Mutating a nanobody against an HNH endonuclease

Target, an HNH endonuclease: MELPVNYNDTPFSERRAVREEYARIQEGKCSHCGAQLDGAPTAEILSKRINTRLFPENFFKWPVHLHHDHDTGMTIGAVHSTCNAVLWQYHGE

Starting nanobody, numbered sequentially along the chain: QVQLQESGGGLVQPGGSLRLSCAASGYSIKFFRMNWVRQAPGEGREWVSGIKVVIGETYYADSVKGRFTIARDNVKNTLYLLMDSLKSDDTAVYYCARSFGGFFGRPKYDYWGQGTQVTVSS

Folding the sequences together gives this model.
Amino acid sequence: MELPVNYNDTPFSERRAVREEYARIQEGKCSHCGAQLDGAPTAEILSKRINTRLFPENFFKWPVHLHHDHDTGMTIGAVHSTCNAVLWQYHGE
Amino acid sequence: QVQLQESGGGLVQPGGSLRLSCAASGYSIKFFRMNWVRQAPGEGREWVSGIKVVIGETYYADSVKGRFTIARDNVKNTLYLLMDSLKSDDTAVYYCARSFGGFFGRPKYDYWGQGTQVTVSS
């Protein structure tokens, strides 16, 4: 699979495969916090306050998200859902 | 086996320039955050510069901003640090390192090179 891809041009049915390939390349680690994707984010991430109006409960339904550049749409990596919210809320990513 | 190998250090006069290289093997740098970190004698480690390689976004410590440039060559799997206008307080061992974590946390470095010495003296 050739990466990165444009998230907005990636059919919903293909996004799992893209996310799984990033996870494999990343050695099972979150590209943001470095903790294992199948476990919790770091304590530093978990200590961050999250605005529940911007990130309602269903945002966190899936524990691993496909992070992408907001401006170009290009995929960056696989991250914890909490790390994705932190990236967006604190860093505009 | 992940390996990072720095080169290009040396002795240079104040105001001089150097280009450091970090050849990576065992993984593609394209999908990772890559960094330069330096350690002066008797000091702790100081982050110098970083790049989110996949999108080419670069970041610099205030002490080097405007003088140093981080770059990469994804084909050669190599990270660079172009250092201009060198000062005596830039004297340090320079390491390249792979990291996780964002700009607003402490990065987690999982692989380090062996370092290359940069000495700036008159």

All structures and outcomes here were computed, and none was measured in an experiment.

Trial 1. V53G+F100S came out behind the starting design in the prediction. In the binder's CDR3, Phe100 had rested against target Lys29, Cys30, Ser31 and Gly34, while Val53 in CDR2 had no stable contact. The mutant could not be placed reliably. Losing the ring was the likelier cause, though the mutations were not separated. The starting design remained the reference, the best design so far and the basis for the next trial.

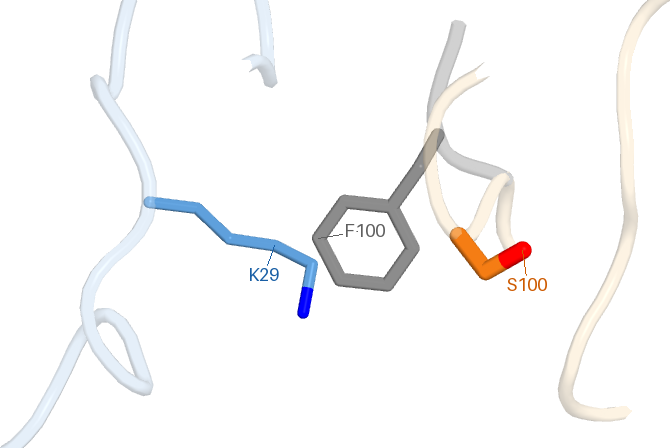
F100S near target Lys29, with the old binder laid onto the new pose, the old side chain gray, the new one orange and the target blue. Dashes in these pictures mark polar contacts in a single prediction; a bond that most other predictions lack is treated as absent in the text.

Trial 2. F100W was predicted to be helpful and became the reference. The larger ring kept target Lys29 and Gly34 and exchanged Cys30 and Ser31 for Gln26. Elsewhere, binder Arg33 gained a hydrogen bond to the backbone of target His32, and binder Asp110 lost its salt bridge to target Lys29. The broad indole may have suited this junction of helix and loop.

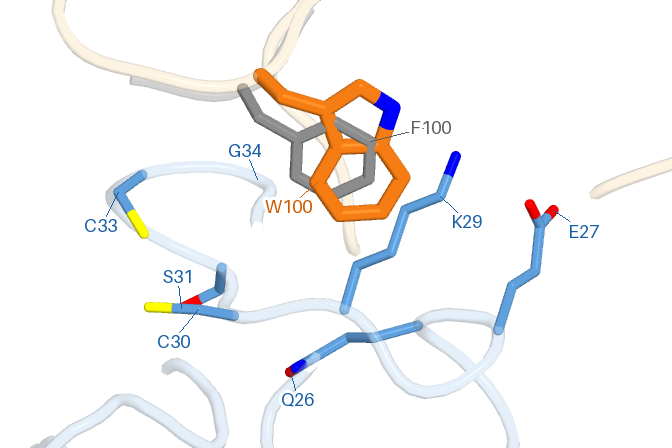
F100W among target Gln26, Lys29, Cys30, Ser31 and Gly34.

Trial 3. D110E gave a poorer predicted binder and was dropped. Asp110 in CDR3 had sat near the like charge of target Glu27, whereas the longer glutamate formed a salt bridge with target Lys29. That exchange looked favorable, so the contacts did not explain the result.

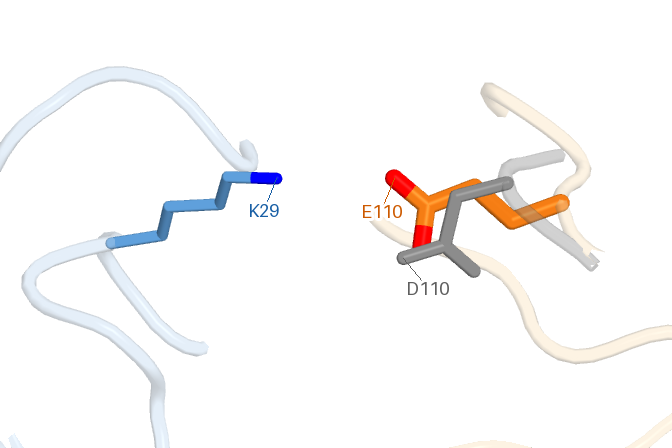
D110E beside target Lys29.

Trial 4. The predicted effect of F32I+R33N was negative. In CDR1, Phe32 had leaned on target Ile25, and Arg33 had hydrogen-bonded to target Ser31 and His32. With both side chains shortened, no dependable binding geometry emerged. Either mutation could have been responsible, and neither was kept.

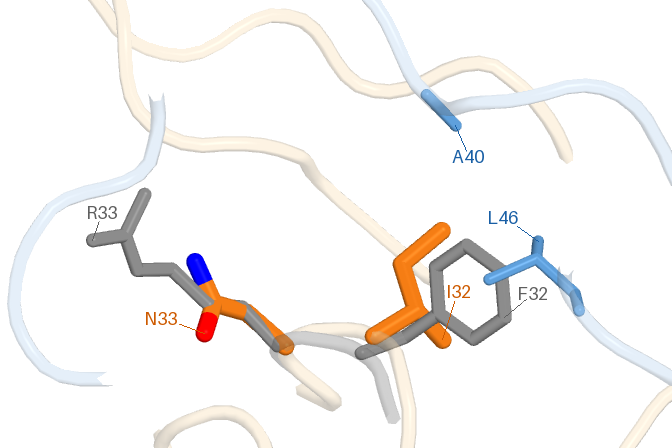
F32I+R33N with target Ala40 and Leu46, the old binder overlaid on the new pose.

Trial 5. With I55V+W100K, the modelled interaction got much weaker, and the reference stood. Binder Ile55 had contacted target Ile76, and binder Trp100 had covered target Gln26, Lys29 and Gly34. The mutant's placement was uncertain. Replacing a ring with a positive charge near target Lys29 plausibly hurt, although trimming Ile55 may also have contributed.

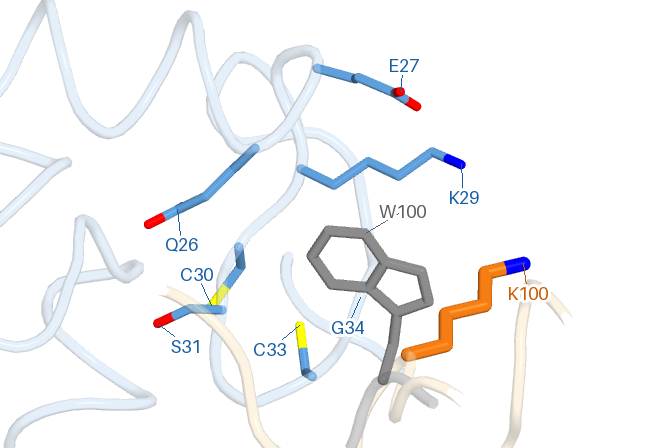
W100K near target Gln26, Glu27, Lys29 and Gly34.

Trial 6. R98K+R106S, both in CDR3, was predicted to be harmful and was set aside. Arg98 had formed a salt bridge with target Glu27, while Arg106 had no lasting partner. The mutant found no reliable pose. Lysine preserves charge but not arginine's hydrogen-bonding geometry, a possible explanation that this pair could not isolate.

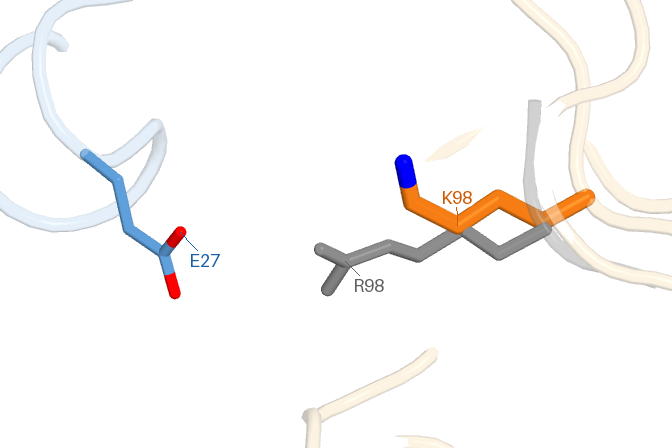
R98K beside target Glu27.

Trial 7. K30F came out far behind in the prediction and was discarded. Lys30 in CDR1 had hydrogen-bonded to the backbone of target Leu3 and lain against Pro4. A phenyl ring cannot donate that bond, which may be why the mutant could not be positioned with confidence.

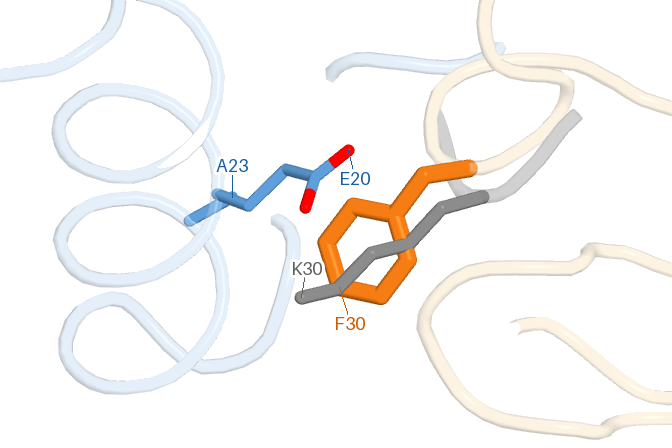
K30F with target Glu20 and Ala23, the old binder overlaid on the new pose.

Trial 8. R33L+V54I made a better predicted binder, and both mutations entered the reference. Binder Leu33 gave up the arginine's hydrogen bonds to target Ser31 and His32 without forming a stable contact of its own. In CDR2, Ile54 kept the valine's contact with target Ile76 and also reached Tyr22. Fuller hydrophobic packing may have outweighed the lost bonds, but neither mutation was tested alone.

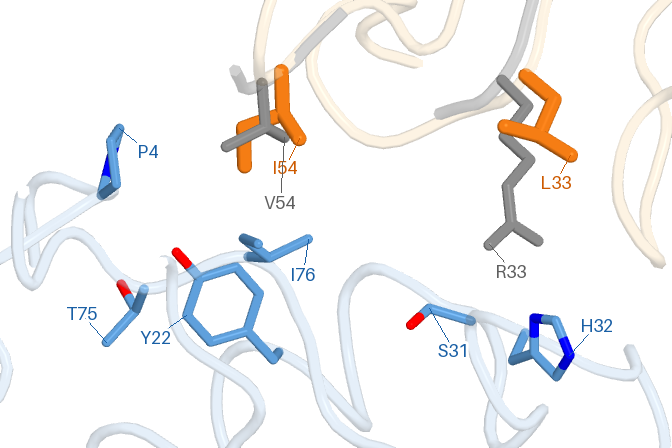
R33L+V54I with target Tyr22, Ser31, His32 and Ile76.

Trial 9. K52F+W100S had a strongly negative predicted effect and was not retained. It removed the salt bridge from binder Lys52 to target Glu93, along with the ring lying on target Lys29, Cys30, Ser31 and Gly34. No trustworthy pose remained, perhaps because CDR2 and CDR3 each lost an anchor.

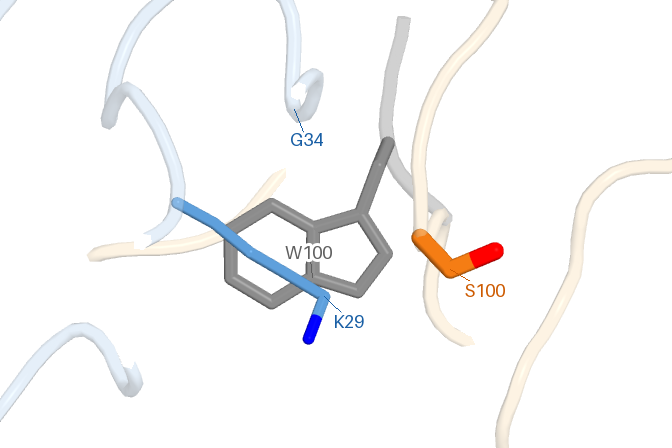
W100S near target Lys29 and Gly34, the old binder overlaid on the new pose.

Trial 10. K52L+I54V was predicted to be very harmful, leaving the reference unchanged. Binder Leu52 touched target Ile76 in place of the lysine's bridge to Glu93. Binder Val54 kept target Ile76 but traded Tyr22 for Pro4, and binder Ile55 gained target Asp69. The new packing apparently could not make up for the lost charge pair and the smaller side chain at 54.

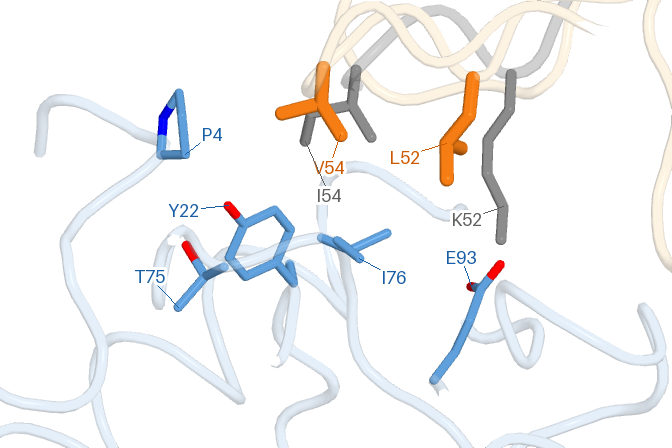
K52L+I54V among target Pro4, Tyr22, Ile76 and Glu93.

Trial 11. The modelled interaction got stronger with G56V+E57K, which became the reference. In CDR2, Glu57 had sat close to the like charge of target Glu93. Lys57 only grazed that residue, while binder Tyr59 gained a hydrogen bond to it. Relief of repulsion was a reasonable explanation. Position 56 had no stable contact before or after, though valine could have altered the loop's shape.

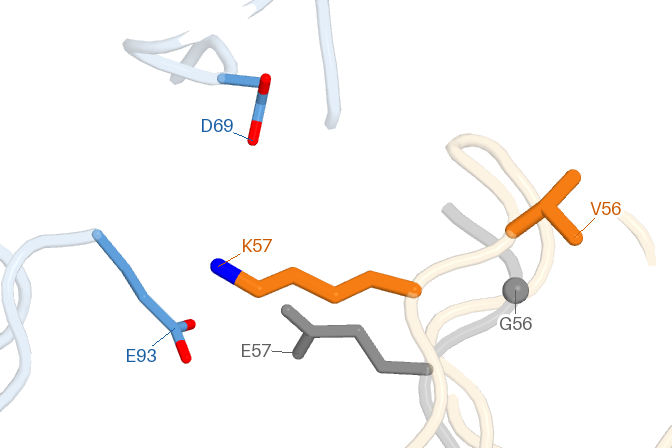
G56V+E57K near target Asp69 and Glu93.

Trial 12. F32Q+G101S gave a much poorer predicted binder and was dropped. Binder position 32 lost its light touch on target Ile25. Binder Gly101 had shared a backbone hydrogen bond with target His32, whereas Ser101 merely brushed the loop from Ser31 to Gly34. Binder Trp100 also lost target Cys30, although binder Phe104 gained target Glu93. A looser hold on the loop may have been the main cost.

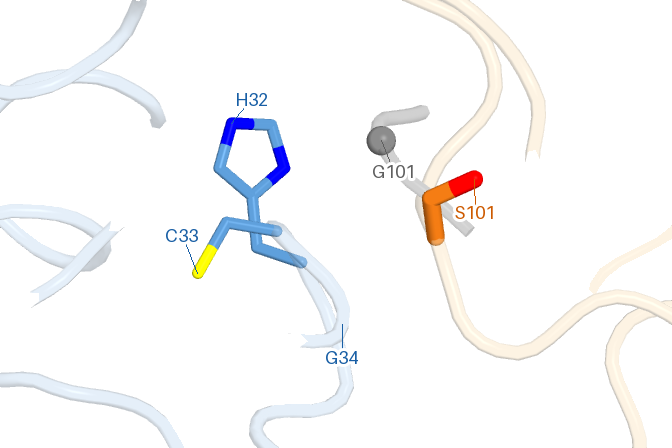
G101S beside target His32, Cys33 and Gly34.

Trial 13. R98L fell far behind in the prediction, so arginine stayed. Leucine lost the salt bridge to target Glu27 and found no replacement. The pose shifted, separating binder Lys52, Ile54 and Trp100 from target Glu93, Tyr22 and Cys30, respectively. Arg98 therefore seemed to help orient the whole binder.

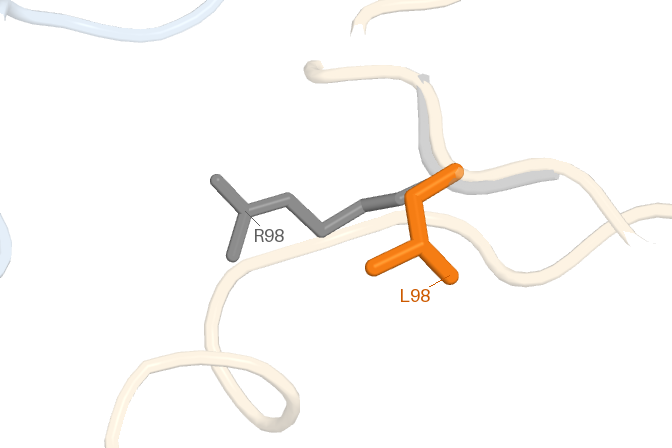
R98L, the old binder overlaid on the new pose, with no target residue close enough to draw.

Trial 14. For V53G+I55V, the predicted effect was strongly negative, and neither was kept. Binder Val55 retained target Asp69 but left Ile76 for Thr72 and Met74, and binder Ile54 lost target Ile76 too. Position 53 had no lasting contact in either form, yet glycine may have loosened CDR2. Either mutation could have drawn that loop off its hydrophobic partner.

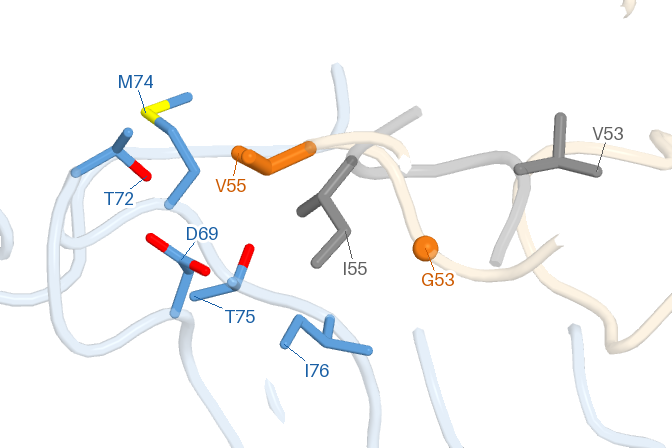
V53G+I55V with target Asp69, Thr72, Met74 and Ile76.

Trial 15. K52R+I55L was predicted to be harmless but brought no gain, so the reference stood. Binder Arg52 kept the salt bridge to target Glu93, though not the lysine's contact with Ile76. Binder Leu55 met target Asp69 and Ile76 just as isoleucine had. Preserving charge at one site and hydrophobic bulk at the other appeared sufficient.

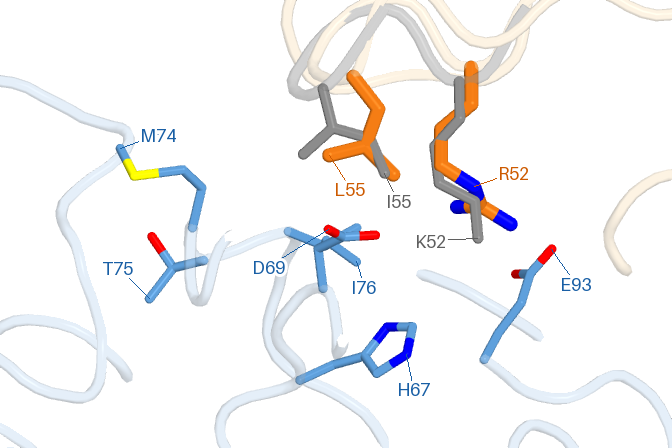
K52R+I55L among target Asp69, Ile76 and Glu93.

Trial 16. F31M+F104T made the modelled interaction much weaker and was discarded. Phe31 in CDR1 had spanned target Leu3, Tyr22 and Ile25, of which methionine reached only Ile25. Binder Thr104 replaced packing against target His91 with a hydrogen bond, and binder Tyr59 lost its bond to target Glu93. Poorer coverage of the hydrophobic patch was a likely contributor, though it was not isolated.

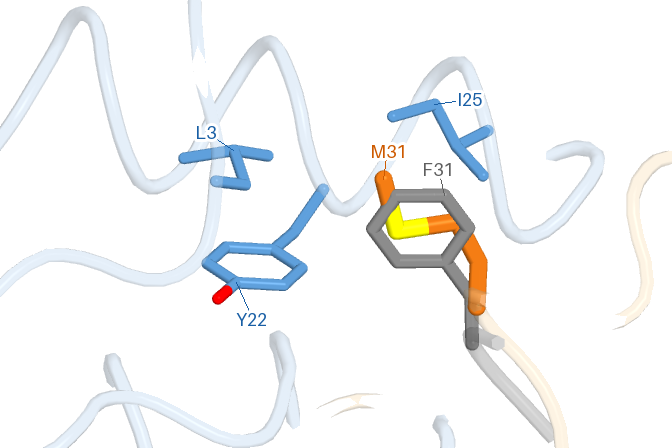
F31M against target Leu3, Tyr22 and Ile25.

Trial 17. K30V+W100T was a far poorer predicted binder and was not carried forward. Binder Val30 lost the hydrogen bond to target Leu3, and binder Thr100 kept only target Lys29 among the tryptophan's partners. The backbone bond to target His32 passed from binder Gly101 to Gly102, and binder Tyr59 let go of target Glu93. Both mutations removed features that earlier trials had suggested were important.

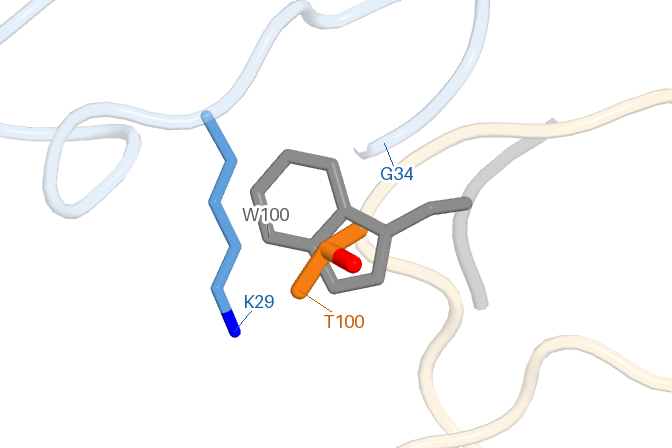
W100T near target Lys29 and Gly34, the old binder overlaid on the new pose.

Trial 18. G101L+F104I came out ahead in the prediction and became the reference. Binder Leu101 lay against target Ser31 and bonded to it backbone to backbone, while binder Gly102 took over the bond to target His32. Binder Phe103 gained target Cys33, and binder Trp100 exchanged target Cys30 for Gln26. In return, binder residues 104, 59 and 98 lost their contacts with target His91, Glu93 and Glu27, respectively. Closer pairing of CDR3 with the target loop probably outweighed those losses, though neither mutation could be credited alone.

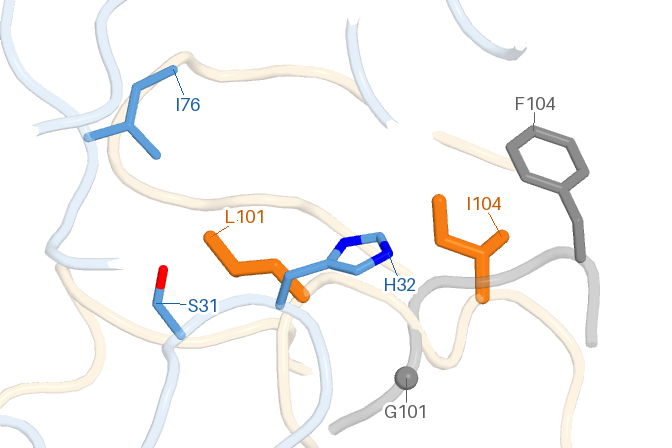
G101L+F104I with target Ser31, His32 and Ile76, the old binder overlaid on the new pose.

Trial 19. W100F came out about level in the prediction, and tryptophan was retained. Phenylalanine kept target Lys29, Ser31 and Gly34 but lost Gln26, while binder Arg98 regained its salt bridge to target Glu27. Either ring seemed adequate here, suggesting that tryptophan's earlier advantage depended on the surrounding sequence.

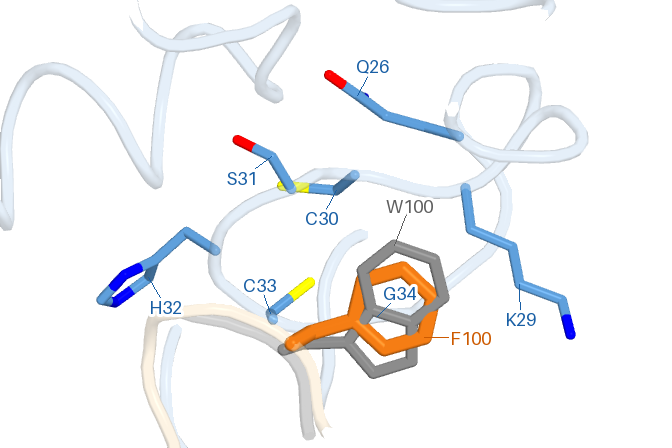
W100F among target Gln26, Lys29, Ser31 and Gly34.

The best design overall came from trial 18 and carried R33L+V54I+G56V+E57K+F100W+G101L+F104I. It was a far better predicted binder than the start, with a confidently modelled interface.

Final sequence: QVQLQESGGGLVQPGGSLRLSCAASGYSIKFFLMNWVRQAPGEGREWVSGIKVIIVKTYYADSVKGRFTIARDNVKNTLYLLMDSLKSDDTAVYYCARSWLGFIGRPKYDYWGQGTQVTVSS

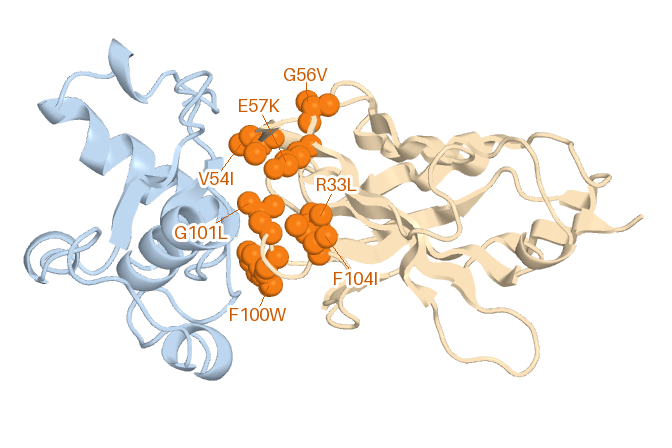
The final complex, with the target pale blue, the binder pale orange and side chains that differ from the start as orange spheres.

Against this target, the predictions favored an aromatic ring, tryptophan or phenylalanine, at binder position 100, lying on the target loop from Lys29 to Gly34. Next to it, binder Leu101 and Gly102 made backbone bonds to target Ser31 and His32, and binder Phe103 covered target Cys33. In CDR1, they favored Lys30 as a hydrogen-bond donor to target Leu3, and Phe31 against target Leu3, Tyr22 and Ile25. In CDR2, they favored lysine or arginine at 52 opposite target Glu93, with isoleucine at 54 and isoleucine or leucine at 55 around target Ile76. Binder Arg106 added a salt bridge to target Glu44 in the final model, and binder Arg98 appeared worth keeping even though its own bridge came and went.

The predictions disfavored designs with a small or charged residue at binder position 100, a hydrophobic replacement at 30, 52 or 98, or smaller side chains at 53 to 55. An acidic residue facing target Glu93 also seemed best avoided. Many of these preferences rested on paired mutations, so they were less certain for any single position.